# Changing a Minibinder for Gamma-Soluble NSF Attachment Protein, One Mutant at a Time

The target was gamma-soluble NSF attachment protein from a flowering plant, a relative of the adaptor proteins that help recycle the machinery of membrane fusion. The sequence used may be one domain of it. The binder was a 90-residue minibinder.

Target sequence: MASSSADPEKLMAKADKLTKLSFTRWNADWKSATALYEQAAIAYRFRKDNEKAKDAFEKASKGQEMISSPWDAAKHMENAGALAKELGLWNEVSDFYRRASEFYRECGRSQPASDALAKGASALEDKAPEEATKLYDDACTLLEEDGKEQMAFDLYRAAASLYVKLEKVLGCRCIPFKTWFSC

Starting binder sequence: DDKELLKQLFQIIKTSDDRRILRRIFFLLKELSKGGEDPKEKDELAKKFEEMDPDDLKKELMQEVVEIYAKFTGDDGSDEEVEEFIREFQ

The predicted pose of the binder on its target:
Amino acid sequence: MASSSADPEKLMAKADKLTKLSFTRWNADWKSATALYEQAAIAYRFRKDNEKAKDAFEKASKGQEMISSPWDAAKHMENAGALAKELGLWNEVSDFYRRASEFYRECGRSQPASDALAKGASALEDKAPEEATKLYDDACTLLEEDGKEQMAFDLYRAAASLYVKLEKVLGCRCIPFKTWFSC
Amino acid sequence: DDKELLKQLFQIIKTSDDRRILRRIFFLLKELSKGGEDPKEKDELAKKFEEMDPDDLKKELMQEVVEIYAKFTGDDGSDEEVEEFIREFQ
Repeated sequence: MASSSADPEKLMAKADKLTKLSFTRWNADWKSATALYEQAAIAYRFRKDNEKAKDAFEKASKGQEMISSPWDAAKHMENAGALAKELGLWNEVSDFYRRASEFYRECGRSQPASDALAKGASALEDKAPEEATKLYDDACTLLEEDGKEQMAFDLYRAAASLYVKLEKVLGCRCIPFKTWFSC
Repeated sequence: DDKELLKQLFQIIKTSDDRRILRRIFFLLKELSKGGEDPKEKDELAKKFEEMDPDDLKKELMQEVVEIYAKFTGDDGSDEEVEEFIREFQ
């Protein structure tokens, strides 16, 4: 076995081909494609190509979803979310962590689902504080619906601090939790 | 710092009409008043909150914040510090 790193562009191209339907391919091979997307994501991250690593993780997540592996799909969404944060792509941070939370809920796991939303909220506190507030609210709601309020106290503390910070920064007296752009 | 948290909660109670947020503050205040003791039965606290008159809810929450704040202040200068806190957030 060669010890050299696989070329991530070739891994991506091969994986894309395995999932593309055609006259000669009636069913996508998600299992094989997912393994290639995962290898490409790791290689791109090692090369510090965060945008391509993010894209590879997003495709790996889709692959894990297609083979009924929501736990791993969620982990890949979290990896994509962390890379989106490094890239300053704040809408994608929110989207990826919300999708990670949905996958964890499919596993029947409210605590990991809440933790994913909290990670997204924490990442957005400075750049999109109103969206961060919504993510904290959703994280709290997940634990509350499962009767786990005792496990939500750190979330309550974080949300309280952000609510006060948001009211101070915006200076708006009309609606303290209204989005920045709707005032 | 728990004193800073109490100041934050007081400000939120004054400015929020969102019953979900006030409920979270209610639970957080009960946790803070225990001083790290075992939590009370979740169902009893939830029932107590649901029975509270909405018109009295914010007043009762603010009173509890002041009570807990006074406990954290201790003996030295506690009345004066509590009075300053109340004045600041009136």

Every structure and every verdict on binding here was computed; nothing was measured in a laboratory.

The site lay mostly on target helices, from Asp137 to Glu167, with a short loop at Gly147 and Lys148. It mixed acidic residues (Asp137, Glu144, Glu149, Glu167) with aromatic ones (Phe153, Tyr156, Tyr163) and a basic one, Arg157. The binder met it mainly with its first two helices. Each mutant below was compared with the parent sequence, the best design up to that point.

## 1. Q11F

Residue 11 sat on the binder's first helix. In the parent sequence, Gln11 made only slight contact with the target's Val164 and Glu167. The change put a large aromatic ring there.

The mutant was predicted to boost binding, and Phe11 was carried into the parent sequence. The new side chain rested firmly against Val164 and Glu167, and the binder shifted a little. A likely reason is that the larger, greasier ring covered more of Val164 than glutamine could.

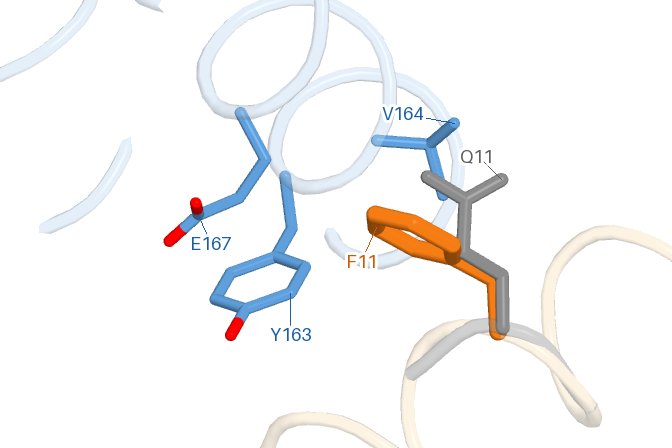
Q11F, with the old side chain in gray, the new one in orange and the target's Tyr163, Val164 and Glu167 in blue. Only one of the repeated predictions is pictured each time, with dashes for its possible hydrogen bonds; a bond that most other predictions lack is treated as absent in the text.

## 2. Q8S

One helical turn before Phe11, the binder's Gln8 lay against the target's Ser161 and Val164. Serine is also polar, but much shorter.

This change was expected to reduce affinity, so Gln8 stayed. Ser8 only grazed Ala160 and Val164, and as the binder shifted, Phe11 lost its contact with Val164. Binder Arg23 gained contact with the target's Glu149. Serine was probably too short to fill the space glutamine had occupied.

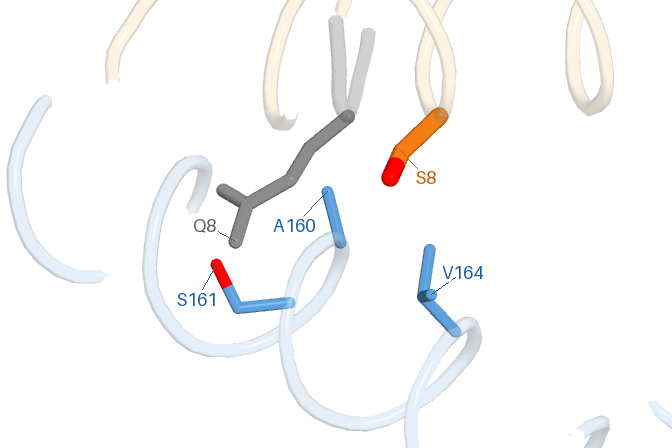
Q8S beside the target's Ala160, Ser161 and Val164.

## 3. D1S

Asp1, at the very start of the binder, had no steady contact with the target. The change swapped its negative charge for a small polar side chain.

Computed binding stayed about level, and the parent sequence was kept. Ser1 had no steady contact either. With nothing touching the target before or after, a neutral result is unsurprising, although the pose moved slightly.

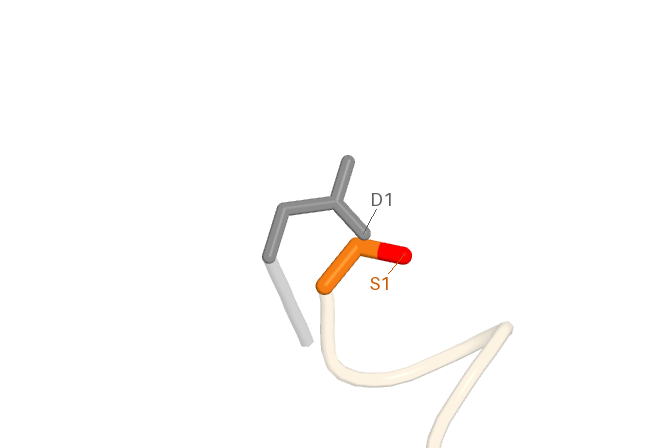
D1S, where no target residue is close enough to be drawn.

## 4. L5F, S16N and R20D

Three changes came together. On the first helix, Leu5 lay against the target's Arg157. Ser16, in the loop after that helix, lightly touched Tyr163. Arg20, on the second helix, formed a salt bridge with Asp137.

The mutant was predicted to diminish binding by a large margin, and none of the three was kept. Phe5 still met Arg157 and added Ala160, but Asn16 and Asp20 had no steady contacts. Elsewhere, Gln8 lost Ser161, Phe11 traded Val164 for Trp180, Phe27 gained Tyr156, and Arg24 lost its hydrogen bond to Thr141. Placing a negative charge near Asp137 may have hurt, but this mutant cannot separate the three changes.

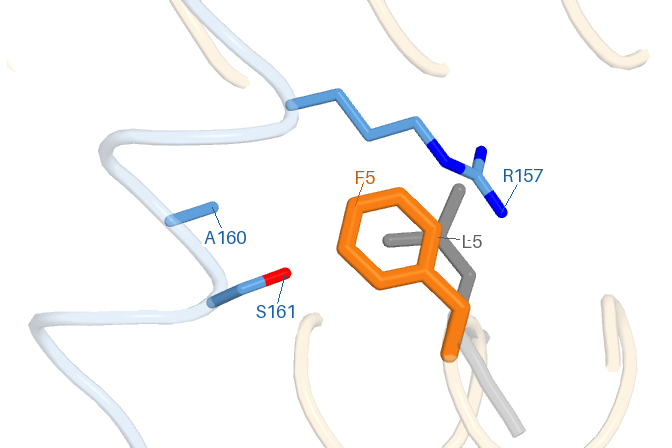
L5F, with the old binder laid onto the new pose, near the target's Arg157, Ala160 and Ser161.

## 5. S16L

This mutant changed the loop residue Ser16 alone. Serine's light contact with the target's Tyr163 was the starting point, and leucine offered a larger, greasy side chain.

There was no real difference in predicted affinity, so Ser16 remained. Leu16 did settle more fully against Tyr163. The contacts alone do not explain why that brought no predicted gain.

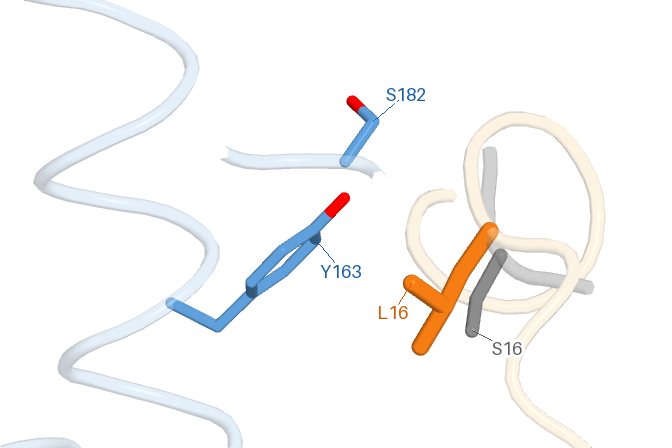
S16L near the target's Tyr163 and Ser182.

## 6. Q8H, L9F and R20N

Another triple mutant touched both helices. Gln8 contacted Ser161 and Val164, its neighbor Leu9 brushed Ala160, and Arg20 held its salt bridge with Asp137. The replacements were a ringed polar residue, a larger aromatic one and an uncharged polar one.

Computed binding went down sharply, and all three changes were dropped. The model did not settle on a trustworthy placement for this mutant, so there are no new contacts to interpret. Losing the positive charge at position 20 could have contributed, but the changes were not tested apart here.

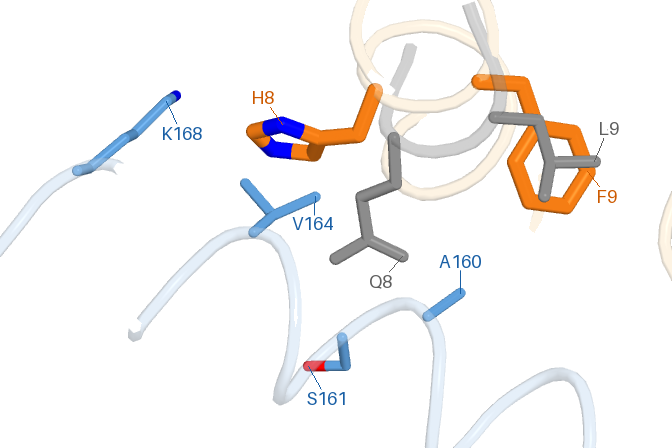
Q8H and L9F, with the mutant laid onto the earlier design's pose, near the target's Ala160, Ser161, Val164 and Lys168.

## 7. R20Y

Here position 20 was changed by itself. The parent's Arg20 paired with the target's Asp137, and tyrosine replaced its positive charge with a neutral aromatic ring.

The change was expected to weaken binding, and Arg20 was retained. Tyr20 found no steady contact, and the pose shifted. The simplest inference is that a neutral side chain could not replace the attraction between arginine and the acidic Asp137.

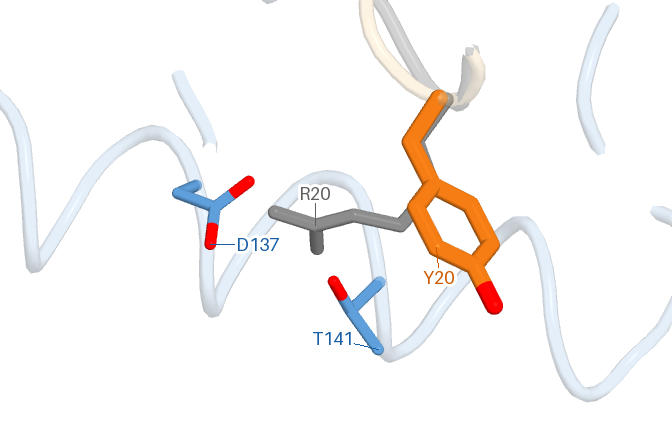
R20Y near the target's Asp137 and Thr141.

## 8. T15K, L28I and E31K

Thr15, near the end of the first helix, made a hydrogen bond to the target's Tyr163. On the second helix, Leu28 sat against Phe153 and Tyr156, while Glu31 lay against Phe153. The changes added two positive charges and swapped one greasy side chain for another of similar size.

Predicted affinity fell far below that of the parent sequence, which went forward intact. Lys15 had no steady contact, whereas Ile28 and Lys31 kept their predecessors' neighbors. Phe27 gained Tyr156, but Asp2 lost its salt bridge with Arg157, and Arg24 lost both its hydrogen bond to Thr141 and its packing against Glu144. Those losses fit the poor result, though they cannot be assigned to any one change.

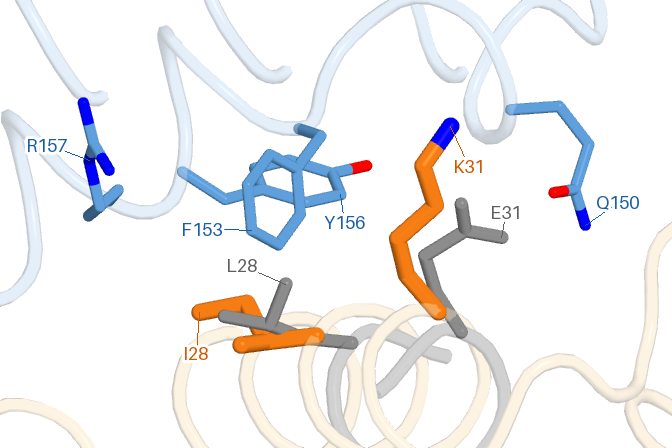
L28I and E31K near the target's Gln150, Phe153, Tyr156 and Arg157.

## 9. D2N

Asp2, at the start of the first helix, formed a salt bridge with the target's Arg157. Asparagine has a similar size but no charge.

The model saw little to choose between the two in binding, and Asp2 stayed. Asn2 made no steady contact, and the binder shifted slightly. The salt bridge therefore seems to have added little to predicted binding in this setting.

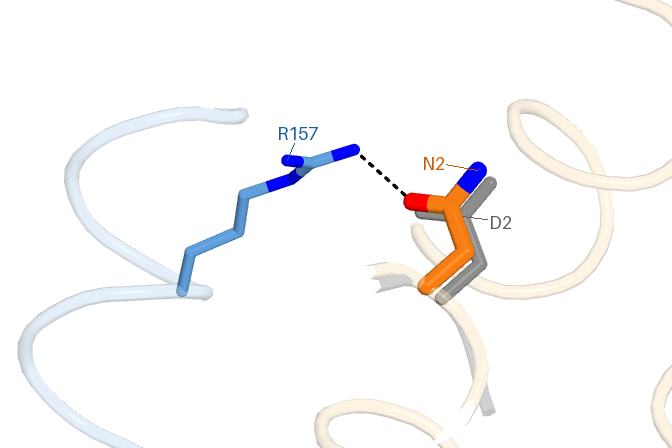
D2N near the target's Arg157.

## 10. F11L

This mutant returned to position 11, where the parent's Phe11 covered Val164 and Glu167. Leucine kept the greasy character but removed the aromatic ring and some of the bulk.

Computed binding went down, so phenylalanine stayed in place. Leu11 touched the target's Phe177 instead of the earlier pair, and Leu28 lost contact with Tyr156 as the pose shifted. Greasiness alone was apparently not enough; the size or aromatic character of phenylalanine also seemed to matter.

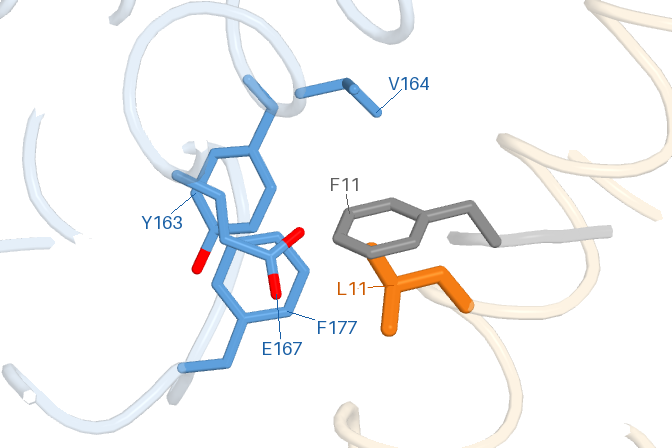
F11L near the target's Tyr163, Val164, Glu167 and Phe177.

## 11. Q8Y

Gln8 was tested again, this time with a much larger side chain. The parent's glutamine still contacted Ser161 and Val164.

The mutant was predicted to bind far less well, and Gln8 was kept. Tyr8 did contact Tyr163, Val164 and Glu167, but the binder took up a different pose. Perhaps the bulky ring did not fit the parent's arrangement, so new local contacts came at the expense of the rest.

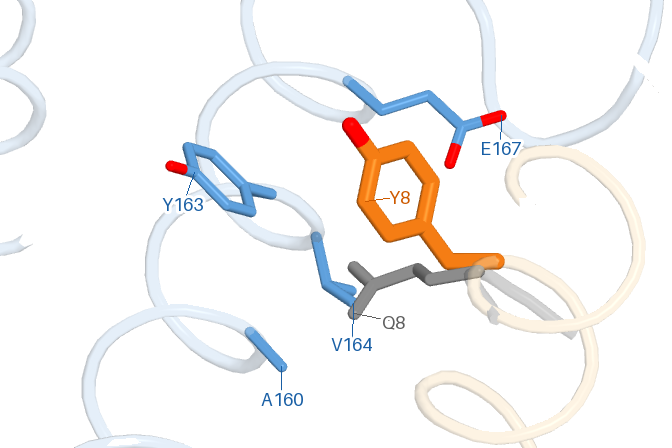
Q8Y, with the old binder laid onto the new pose, near the target's Ala160, Tyr163, Val164 and Glu167.

## 12. E37F

Residue 37 lay in the loop after the second helix. Glu37 made only a light contact with the target's Gln150, and the change replaced its charge with an aromatic ring.

Affinity was expected to improve, and Phe37 joined Phe11 in the parent sequence. The ring rested against both Gln150 and Phe153. A greasy aromatic side chain probably suited Phe153 better than a charged one.

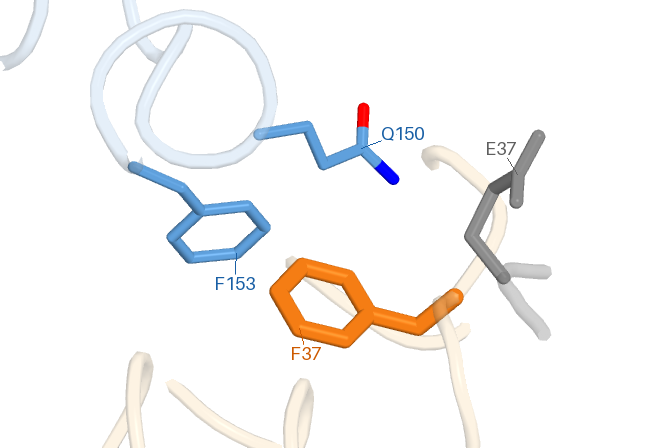
E37F near the target's Gln150 and Phe153.

## 13. F37S

The next mutant replaced the new Phe37, with its contacts to Gln150 and Phe153, with small, polar serine.

This was predicted to diminish binding, so Phe37 stayed. Ser37 kept a faint contact with Gln150 but lost Phe153, and binder Lys42 lost a salt bridge with the target's Glu149. Serine likely offered too little greasy surface for this spot.

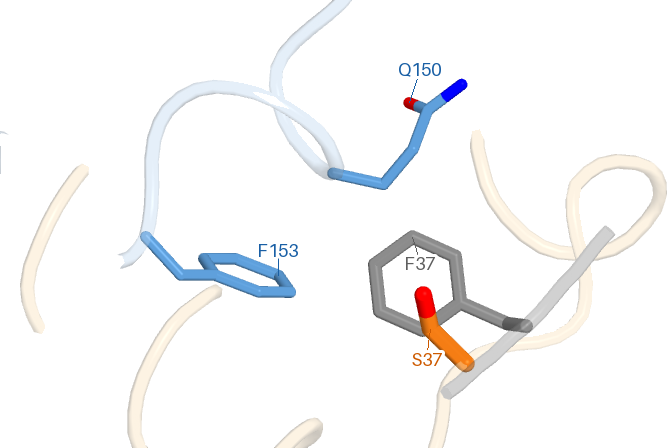
F37S near the target's Gln150 and Phe153.

## 14. D38Y

Next door, Asp38 had no steady contact with the target. Tyrosine brought a large aromatic side chain to the same loop.

Predicted binding was essentially unchanged, and Asp38 remained. Tyr38 made only a glancing contact with Gln150, so the ring probably had too little to rest on to matter.

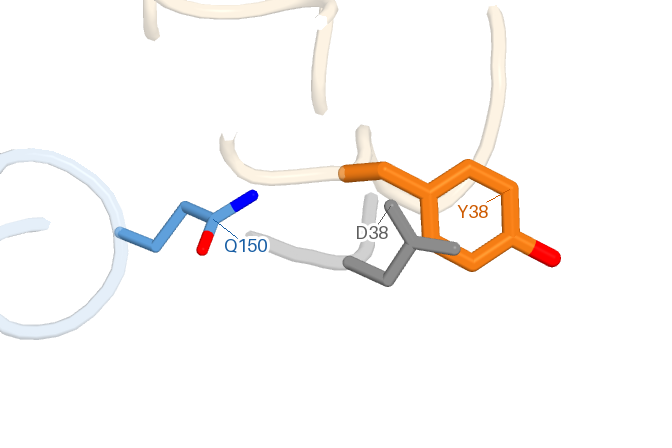
D38Y near the target's Gln150.

## 15. I12V, K30H and G77N

In this triple mutant, only one altered residue had been at the interface. Ile12, on the first helix, contacted Ala160, Tyr163 and Val164. Lys30, on the second helix, and Gly77, in a distant loop, had no steady target contacts.

Computed binding went up, and all three changes entered the parent sequence. Val12 kept Ala160 and Tyr163 but not Val164, while His30 and Asn77 still had no steady contacts. With the shifted pose, Thr15 packed against Tyr163 and gained a hydrogen bond to it from its backbone, and Glu31 gained a salt bridge with Arg157. Lys42 lost its salt bridge with Glu149. The gains at Thr15 and Glu31 may explain the result, but which change produced them is unknown.

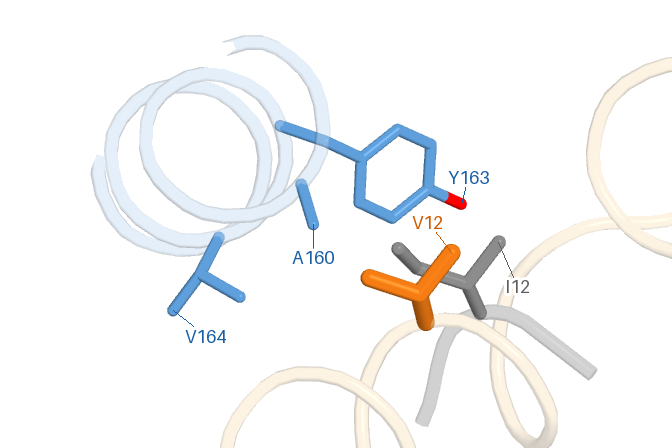
I12V near the target's Ala160, Tyr163 and Val164.

## 16. E31Y

Glu31 now lay against Phe153 and formed a salt bridge with Arg157. Tyrosine offered an aromatic ring in place of the negative charge.

The prediction gave neither residue a clear advantage, and Glu31 was kept. Tyr31 retained Phe153 but gave up the salt bridge. Aromatic contact may have made up for the lost charge pairing.

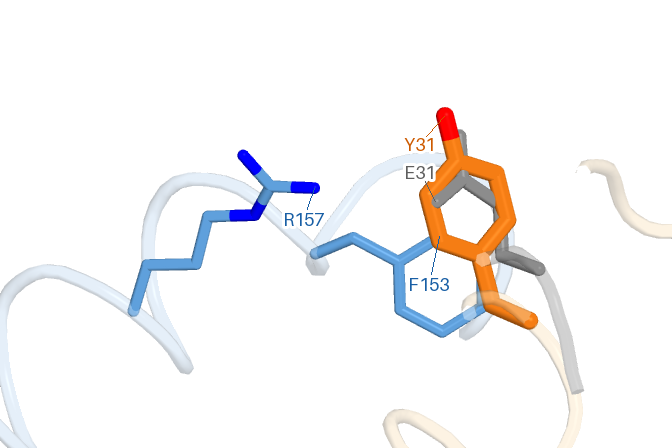
E31Y near the target's Phe153 and Arg157.

## 17. R20K

The last mutant exchanged Arg20, still paired with Asp137, for another positively charged residue, lysine.

Expected affinity held steady, and Arg20 stayed. Lys20 formed the same salt bridge with Asp137, which suggests that positive charge mattered more here than the exact side chain.

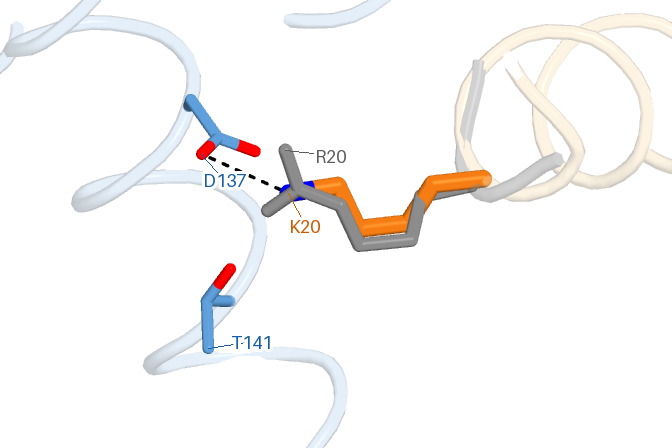
R20K near the target's Asp137 and Thr141.

## The final design

The overall best was the parent sequence that emerged from the fifteenth mutant, carrying Q11F, E37F, I12V, K30H and G77N. It was predicted to bind far better than the starting design.

Final binder sequence: DDKELLKQLFFVIKTSDDRRILRRIFFLLHELSKGGFDPKEKDELAKKFEEMDPDDLKKELMQEVVEIYAKFTGDDNSDEEVEEFIREFQ

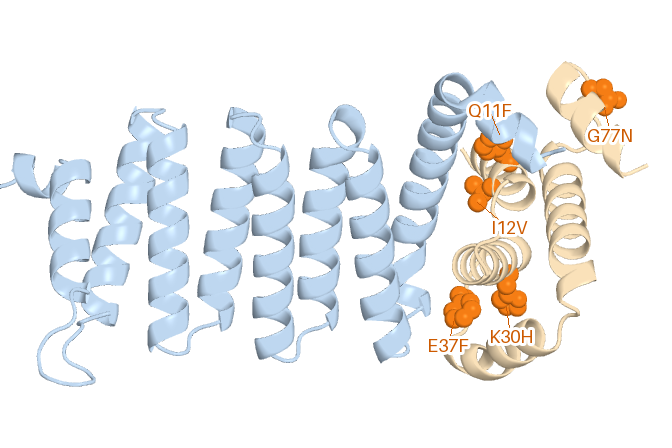
The whole final complex, with the target in pale blue, the binder in pale orange and the side chains that differ from the start as orange spheres.

## What this target wants from a binder

The predictions favor a first helix that lays greasy and well-sized polar side chains along Ala160, Tyr163, Val164 and Glu167. Position 11 wants phenylalanine, which was favored over both glutamine and leucine. Position 8 wants glutamine: serine appeared too small and tyrosine too large. Position 12 suits a greasy, branched residue, but valine's advantage over isoleucine is unproven because it arrived with two other changes. Thr15 is worth keeping for its predicted bonds to Tyr163.

On the second helix, position 20 wants a positive charge facing Asp137. Arginine and lysine were predicted to do equally well, and tyrosine worse. Arg23 and Arg24 also face acidic residues in the final model, though neither was tested. Leu28 adds greasy contact with Phe153 and Tyr156. Position 31 accepted glutamate or tyrosine; lysine appeared only in a poor triple mutant, so its own effect is unclear.

In the following loop, position 37 wants an aromatic residue against Gln150 and Phe153, with phenylalanine favored over glutamate and serine. Positions 1, 2, 16 and 38 tolerated the single changes tried, so they look like less promising places to seek gains.

What to avoid, on these predictions, is losing the positive charge at position 20, shrinking the side chains at 11 or 37, or forcing a bulky ring into position 8. New contacts alone are a poor guide: Tyr8 made several, yet its predicted binding fell sharply as the pose changed.